Substitutions in a minibinder against ferredoxin:thioredoxin reductase

The starting design is a 67-residue minibinder that lays two helices against ferredoxin:thioredoxin reductase from Campylobacterota. All structures and binding outcomes described here are computed predictions, not measurements.

Target sequence: MAMLKPLRTDVDPNTPEFKEEEEKTKKFVEKVAKQFGWVLTPNREVYDAIVMGLTRNKLMYGKRYCPCFIPFGDKNDRICPCKPAIQKEIPENGVCHCGIFCTPEKAEEIKKELEEGN

Starting design: QRERLRRLLRWLLAQYRKRLRRFLARNAGSPDAPVSALSPEDQEVARELARMHRREYRRIKRKEDAA

Predicted starting complex, target first:
Amino acid sequence: MAMLKPLRTDVDPNTPEFKEEEEKTKKFVEKVAKQFGWVLTPNREVYDAIVMGLTRNKLMYGKRYCPCFIPFGDKNDRICPCKPAIQKEIPENGVCHCGIFCTPEKAEEIKKELEEGN
Amino acid sequence: QRERLRRLLRWLLAQYRKRLRRFLARNAGSPDAPVSALSPEDQEVARELARMHRREYRRIKRKEDAA
């Protein structure tokens, strides 16, 4: 199998285009969380990393492929919100594999862990 | 602007490492396996991932170095 070829590779976070898409990405993940009764992770590092990755993938590939996996252009690719997160990871573990979407209960656990890790 | 490029450079390295480790775990039995433990086809995927990472990293690094 071969990696999916991007539509473009010159993605610069300081361009108006990137900043505009980044804002769309933030609104998108908020909308997804609301739609499914989830909350966004309180871990700012995870949130920032996943938003960066989704924004880059939208610009590079035209779709919000999950930044944590290599896209191959086939049925097994994870496109946010991915089916494994919806059907299994969040119901069973309270958080998706990439970490951005949580149940309210898991988000409280993560918040407590961050406070105690000080 | 330079700060955002520095954050992107760190993100690119972390992303490359994460993708490679997950690929190795799935296709070579361990995230710490050598690339040589992959099938020839999967070794080519790993090489392409590395080439993409190096190309993008250099592009962003050049932008960071420019005023």

Helix 1 of the binder runs from the target loop around Pro13, across the target helix bearing Ala49, Met52 and Arg56, to the target loop spanning Pro67 to Phe72. Helix 2 returns alongside it, covering the target's Met3 and forming salt bridges with its Arg56 and Asp12. Each mutant is made from, and compared with, the best design so far, called the incumbent.

1. Predicted binding, given leucine 8 to glutamate, drops sharply. In helix 1, Leu8 rests against the target's Pro13, whereas the mutant has no dependable placement on the target. A likely cause is the cost of pressing a charged carboxylate against the nonpolar proline ring.

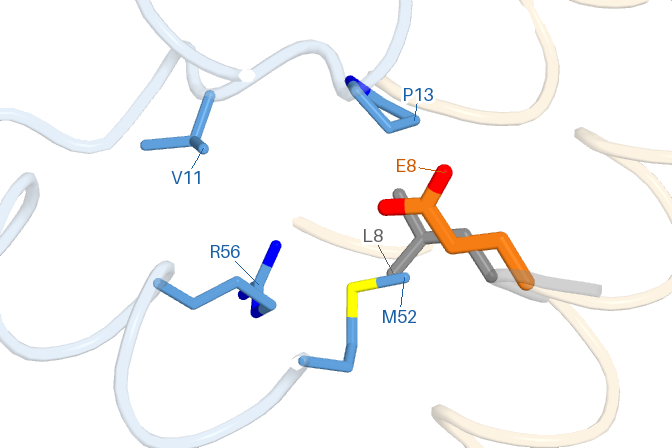
Leucine 8 to glutamate, overlaid on the incumbent's pose, with the old side chain gray, the new one orange and target Val11, Pro13, Met52 and Arg56 blue. Dashes in these pictures mark polar contacts in a single prediction; the text goes by what most predictions agree on, which may be fewer bonds.

2. In this binder, arginine 26 to methionine greatly reduces predicted binding. Arg26, late in helix 1, only grazes the target's Phe72, yet the mutant cannot be positioned reliably. So slight a contact does not explain the loss.

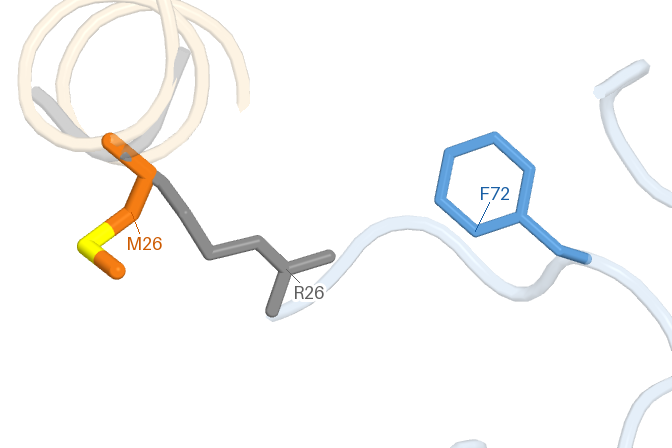
Arginine 26 to methionine, overlaid on the incumbent's pose beside target Phe72.

3. The model suggests that lysine 63 to histidine leaves affinity far lower than before. Lys63, near the end of helix 2, forms a salt bridge with the target's Asp12. Histidine is shorter and mostly uncharged, so it probably cannot sustain that pairing, although the mutant's own contacts are unresolved.

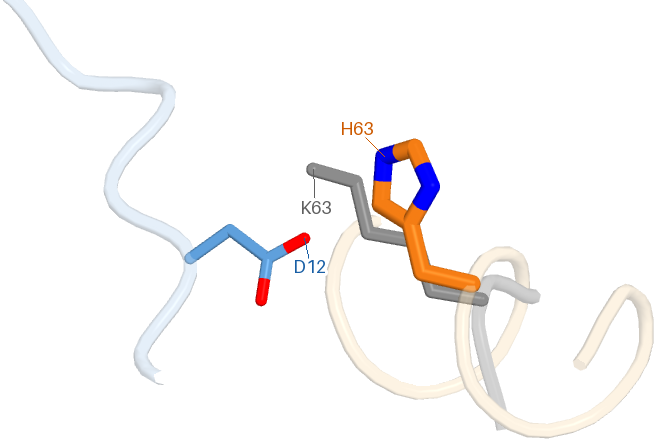
Lysine 63 to histidine, overlaid on the incumbent's pose beside target Asp12.

4. Against the incumbent, arginine 4 to lysine with lysine 63 to methionine is predicted to bind much more weakly. Arg4 in helix 1 lies against the target's Pro13, hydrogen bonds to its backbone and pairs with target Glu22. Lysine keeps the charge but lacks arginine's broad hydrogen-bonding group, while Met63 cannot form a salt bridge to target Asp12. No clear binding mode emerges, and either substitution could be responsible.

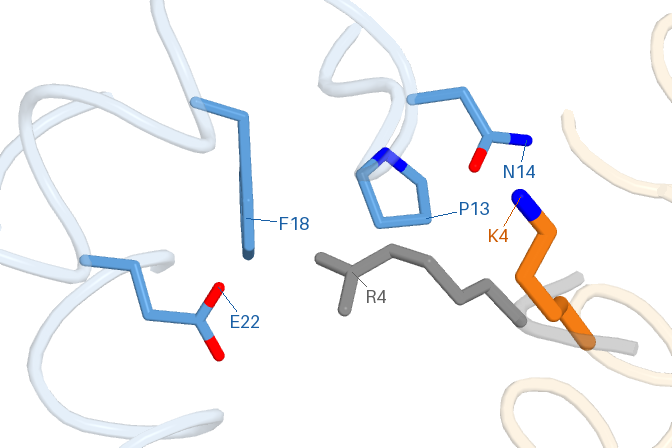
Arginine 4 to lysine, overlaid on the incumbent's pose near target Pro13, Asn14, Phe18 and Glu22.

5. With leucine 5 to arginine and leucine 8 to aspartate, modelled binding falls steeply. Both leucines sit against the target's Pro13, and the mutant's position is uncertain. Charges plausibly suit this nonpolar patch poorly, but their separate effects cannot be told apart.

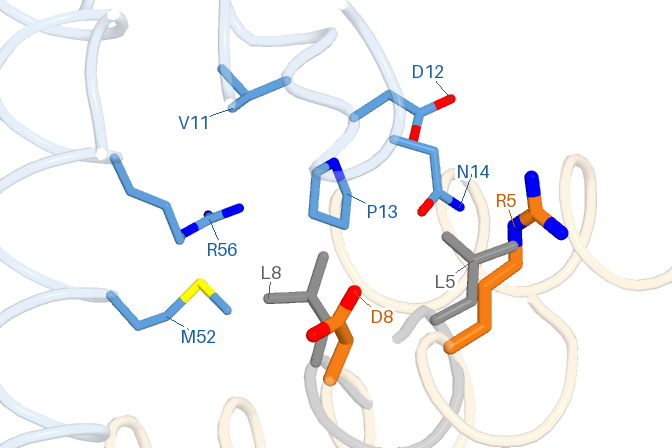
Leucine 5 to arginine and leucine 8 to aspartate, overlaid on the incumbent's pose near target Pro13, Asn14 and Met52.

6. Changing aspartate 42 to glutamate strongly reduces computed binding. Asp42 in helix 2 makes only glancing contact with the target's Met1, and the mutant yields no trustworthy complex. The substitution keeps the charge and adds just a methylene group; the contacts leave the result unexplained.

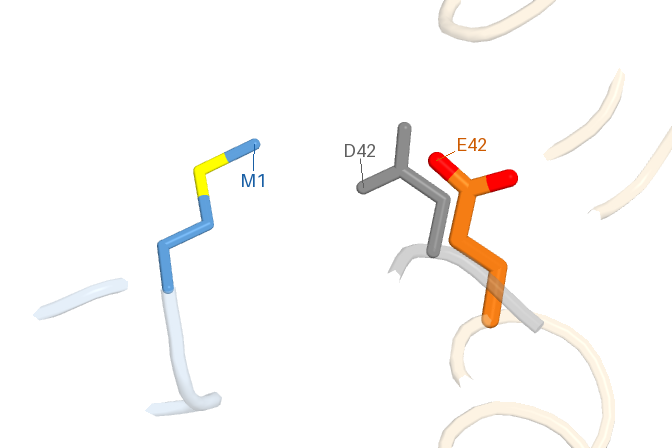
Aspartate 42 to glutamate, overlaid on the incumbent's pose beside target Met1.

7. The model puts affinity far lower after arginine 4 to isoleucine and arginine 19 to aspartate. Arg19, in helix 1, hydrogen bonds to the backbone of target Pro67 and Phe69 and leans on target Phe69 and Ile70. Aspartate cannot donate such bonds, and Ile4 cannot pair with target Glu22. Either loss might explain why the mutant lacks a well-defined pose.

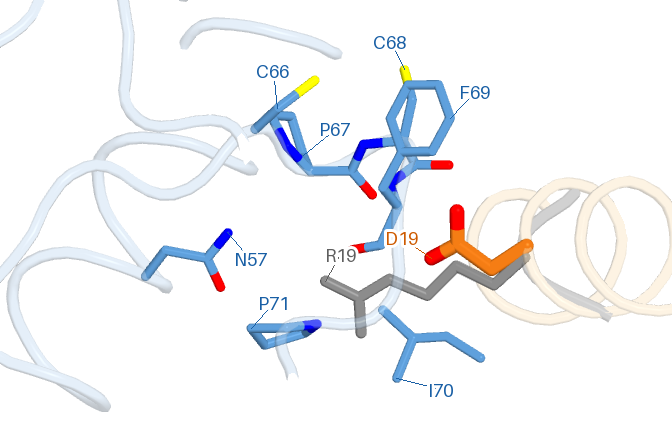
Arginine 19 to aspartate, overlaid on the incumbent's pose near target Pro67, Phe69 and Ile70.

8. Relative to the incumbent, arginine 19 to proline with arginine 22 to glycine gives much weaker predicted binding. Both arginines grip the target loop around Cys68, and Arg22 also hydrogen bonds to target His97. The mutant is not reliably docked. Besides removing those side chains, proline and glycine may destabilize helix 1.

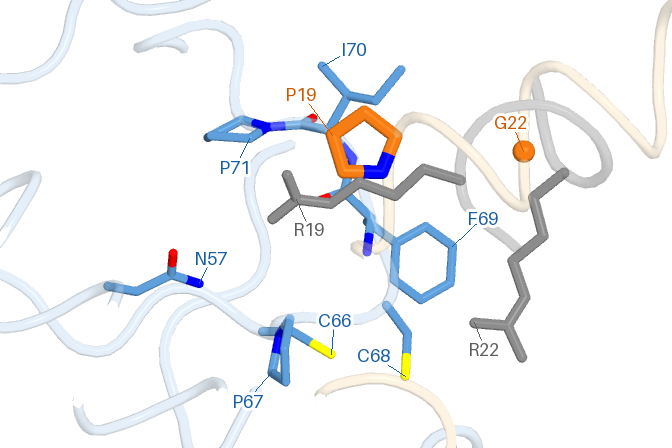
Arginine 19 to proline and arginine 22 to glycine, overlaid on the incumbent's pose near target Pro67, Cys68, Phe69 and Ile70.

9. Expected binding, given arginine 22 to lysine, drops. Arg22 touches the target's Cys68, Phe69 and His97, with hydrogen bonds to the Cys68 backbone and to His97. The contacts of Lys22 cannot be assigned with confidence. Since the charge is preserved, hydrogen-bond geometry appears to matter more than charge here.

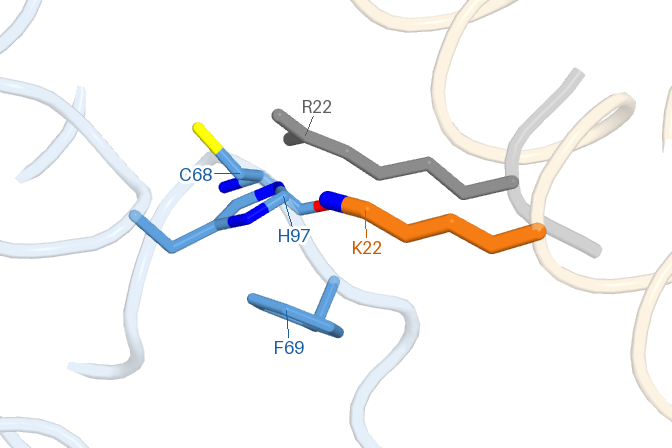
Arginine 22 to lysine, with target Cys68, Phe69 and His97.

10. In this binder, arginine 19 to tryptophan severely reduces modelled binding. Arg19 reaches the backbone of target Pro67 and Phe69, while the mutant has no settled orientation. A rigid indole probably cannot follow the path that a slender, flexible arginine takes into this loop.

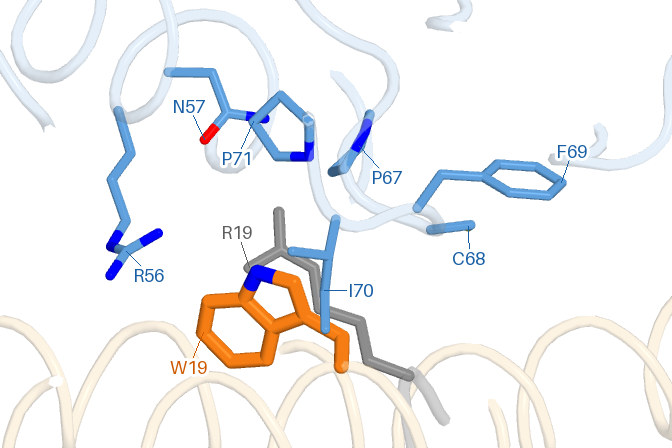
Arginine 19 to tryptophan, with target Arg56, Pro67, Phe69 and Ile70.

11. The model suggests that phenylalanine 23 to lysine with glutamate 48 to isoleucine leaves affinity much lower. Phe23 in helix 1 nestles against the target's Ile70 and Phe72, and Glu48 in helix 2 meets its Met3. The mutant's placement is doubtful. Lysine would seem a poor match for that hydrophobic surface, but neither substitution is tested alone.

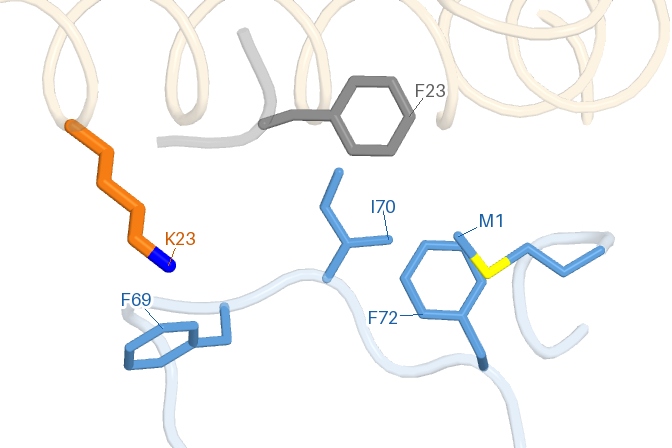
Phenylalanine 23 to lysine, overlaid on the incumbent's pose near target Phe69, Ile70 and Phe72.

12. Compared with the incumbent, leucine 5 to isoleucine is predicted to bind far more weakly. Leu5 contacts the target's Pro13, and no dependable interface emerges with Ile5. The two residues are similarly hydrophobic, so shape is the likelier cause: isoleucine branches closer to the backbone and favors helices less. The starting design remains the incumbent.

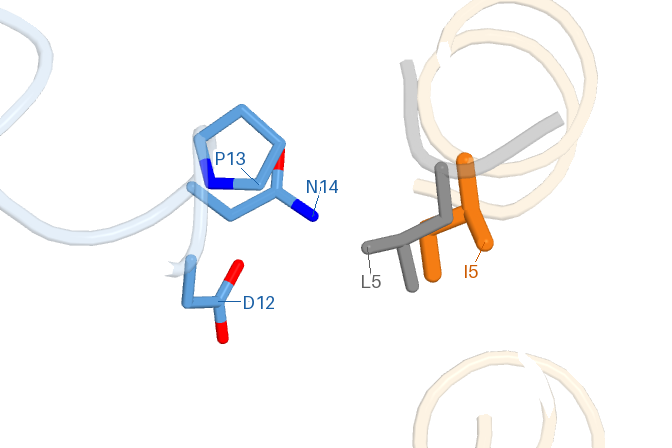
Leucine 5 to isoleucine, overlaid on the incumbent's pose near target Asp12, Pro13 and Asn14.

13. Predicted binding, given leucine 8 to phenylalanine and asparagine 27 to arginine, rises sharply. Where Leu8 meets only the target's Pro13, Phe8 also reaches its Phe18, Met52 and Arg56. Further along helix 1, Asn27 has no lasting contact, whereas Arg27 rests on target Met1. Binder Leu5 now touches target Asn14, and binder Arg4 meets target Lys19 despite their like charges. The aromatic ring may fill its pocket more completely, though the gain cannot be assigned to either substitution. Both are carried forward.

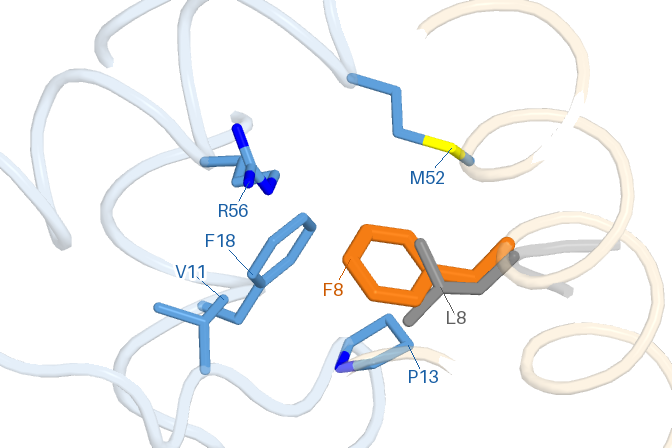
Leucine 8 to phenylalanine, with target Pro13, Phe18, Met52 and Arg56.

14. In the new incumbent, arginine 22 to asparagine boosts computed binding. Asn22 keeps the hydrogen bonds to the target's Cys68 backbone and His97, and still touches its Phe69, but gives up the other packing. Binder Arg19 loses its backbone hydrogen bonds and settles against target Pro67, while binder Arg4 stops resting on target Lys19. A compact amide may present the needed polar groups with less flexibility than arginine or lysine. The substitution is retained.

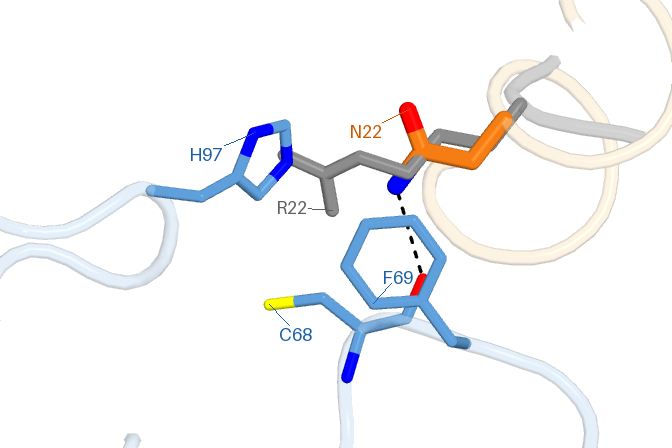
Arginine 22 to asparagine, with target Cys68, Phe69 and His97.

15. The model suggests that valine 45 to isoleucine with glutamate 48 to asparagine leaves affinity about where it was. In helix 2, Ile45 keeps valine's contacts with target Met3 and Phe72 and adds target Met1. Asn48, unlike glutamate, scarcely reaches Met3, and the binder's own Met52 loses contact with it. These changes may offset each other, and the incumbent stands.

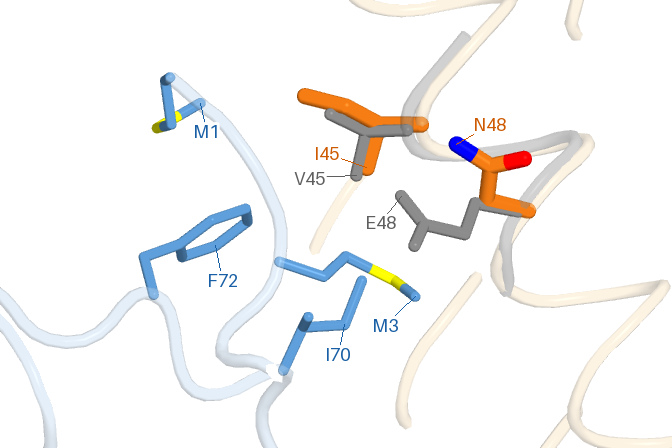
Valine 45 to isoleucine and glutamate 48 to asparagine, with target Met1, Met3, Ile70 and Phe72.

16. Against the incumbent, phenylalanine 8 to tryptophan is roughly equivalent in predicted binding. Trp8 retains contact with the target's Pro13, Phe18 and Met52 and, in this comparison, adds its Val11 and Arg56. Binder Ile60 also meets target Asp12. The wider contact brings no clear benefit, perhaps because phenylalanine already fills the useful space. Phe8 stays.

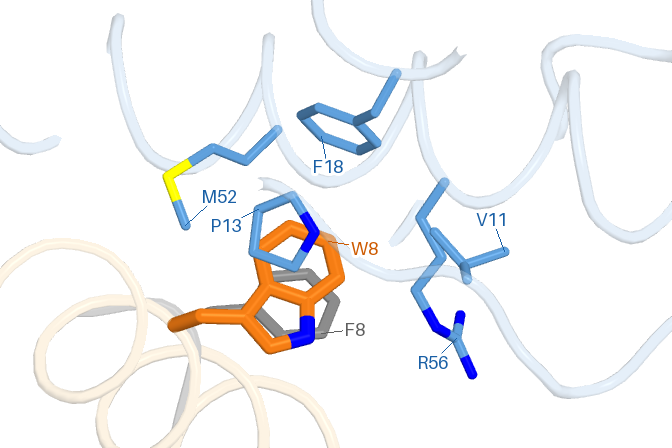
Phenylalanine 8 to tryptophan, with target Val11, Pro13, Phe18, Met52 and Arg56.

17. With tryptophan 11 to methionine, modelled binding rises. Trp11 in helix 1 covers the target's Ala49, Met52, Gly53 and Arg56 and hydrogen bonds to the Ala49 backbone. Met11 touches only Ala49 and Met52, but binder Gln15 takes over the backbone bond. Binder Leu12 and Arg19 gain contact with target Arg56 and Ile70, respectively, while binder Glu41 loses a hydrogen bond to the backbone of target Met1. The slimmer side chain may let its neighbors seat more closely. This mutant becomes the incumbent.

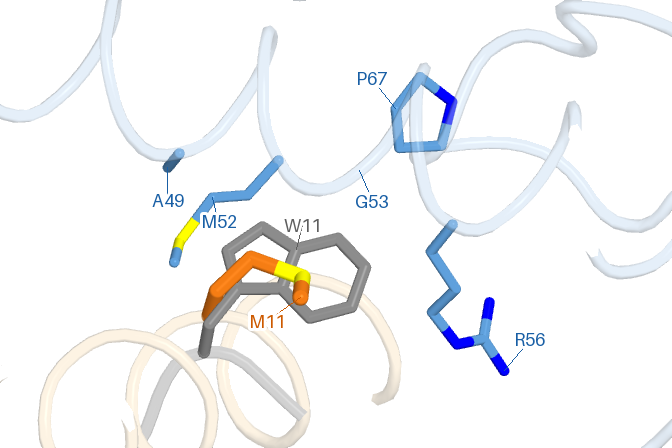
Tryptophan 11 to methionine, with target Ala49, Met52, Gly53 and Arg56.

The best design overall carries leucine 8 to phenylalanine, tryptophan 11 to methionine, arginine 22 to asparagine and asparagine 27 to arginine. It is predicted to bind far better than the starting design, and its interface is modelled with confidence.

Final design: QRERLRRFLRMLLAQYRKRLRNFLARRAGSPDAPVSALSPEDQEVARELARMHRREYRRIKRKEDAA

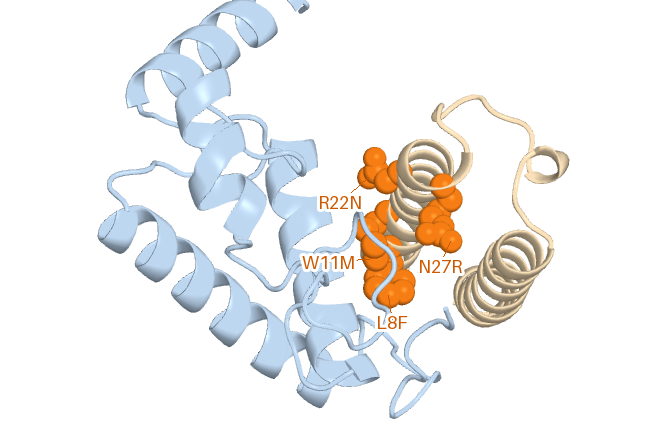
The final complex, with the target pale blue, the binder pale orange and the side chains that differ from the start as orange spheres.

For this target, the predictions favor a first helix that begins with a well-fitted nonpolar face. Leu5 covers the target's Pro13, and an aromatic residue at binder position 8, phenylalanine or tryptophan, bridges to target Phe18 and Met52. Beside them, binder Arg4 pairs with target Glu22. At position 11, flexible methionine is preferred to tryptophan, even though it touches less of the target.

Along the target loop from Pro67 to Phe72, the predictions favor arginine at binder position 19 and the compact amide of asparagine at 22, with Phe23 against target Ile70 and Phe72 and Arg27 on target Met1. In helix 2, the favored design surrounds target Met3 with Val45, Glu48, Leu49 and Met52. It also pairs Glu56 with target Arg56, sets Arg59 against the target backbone from Thr9 to Val11, and keeps positively charged Lys63 opposite target Asp12.

The predictions disfavor charged residues on the nonpolar patches, isoleucine at position 5, histidine at 63, lysine at 22 and every tested mutant that replaces Arg19, although some of this evidence comes from paired substitutions. They also favor keeping binder Arg26 and Asp42, which show that neither a marginal contact nor a conservative substitution makes a change safe.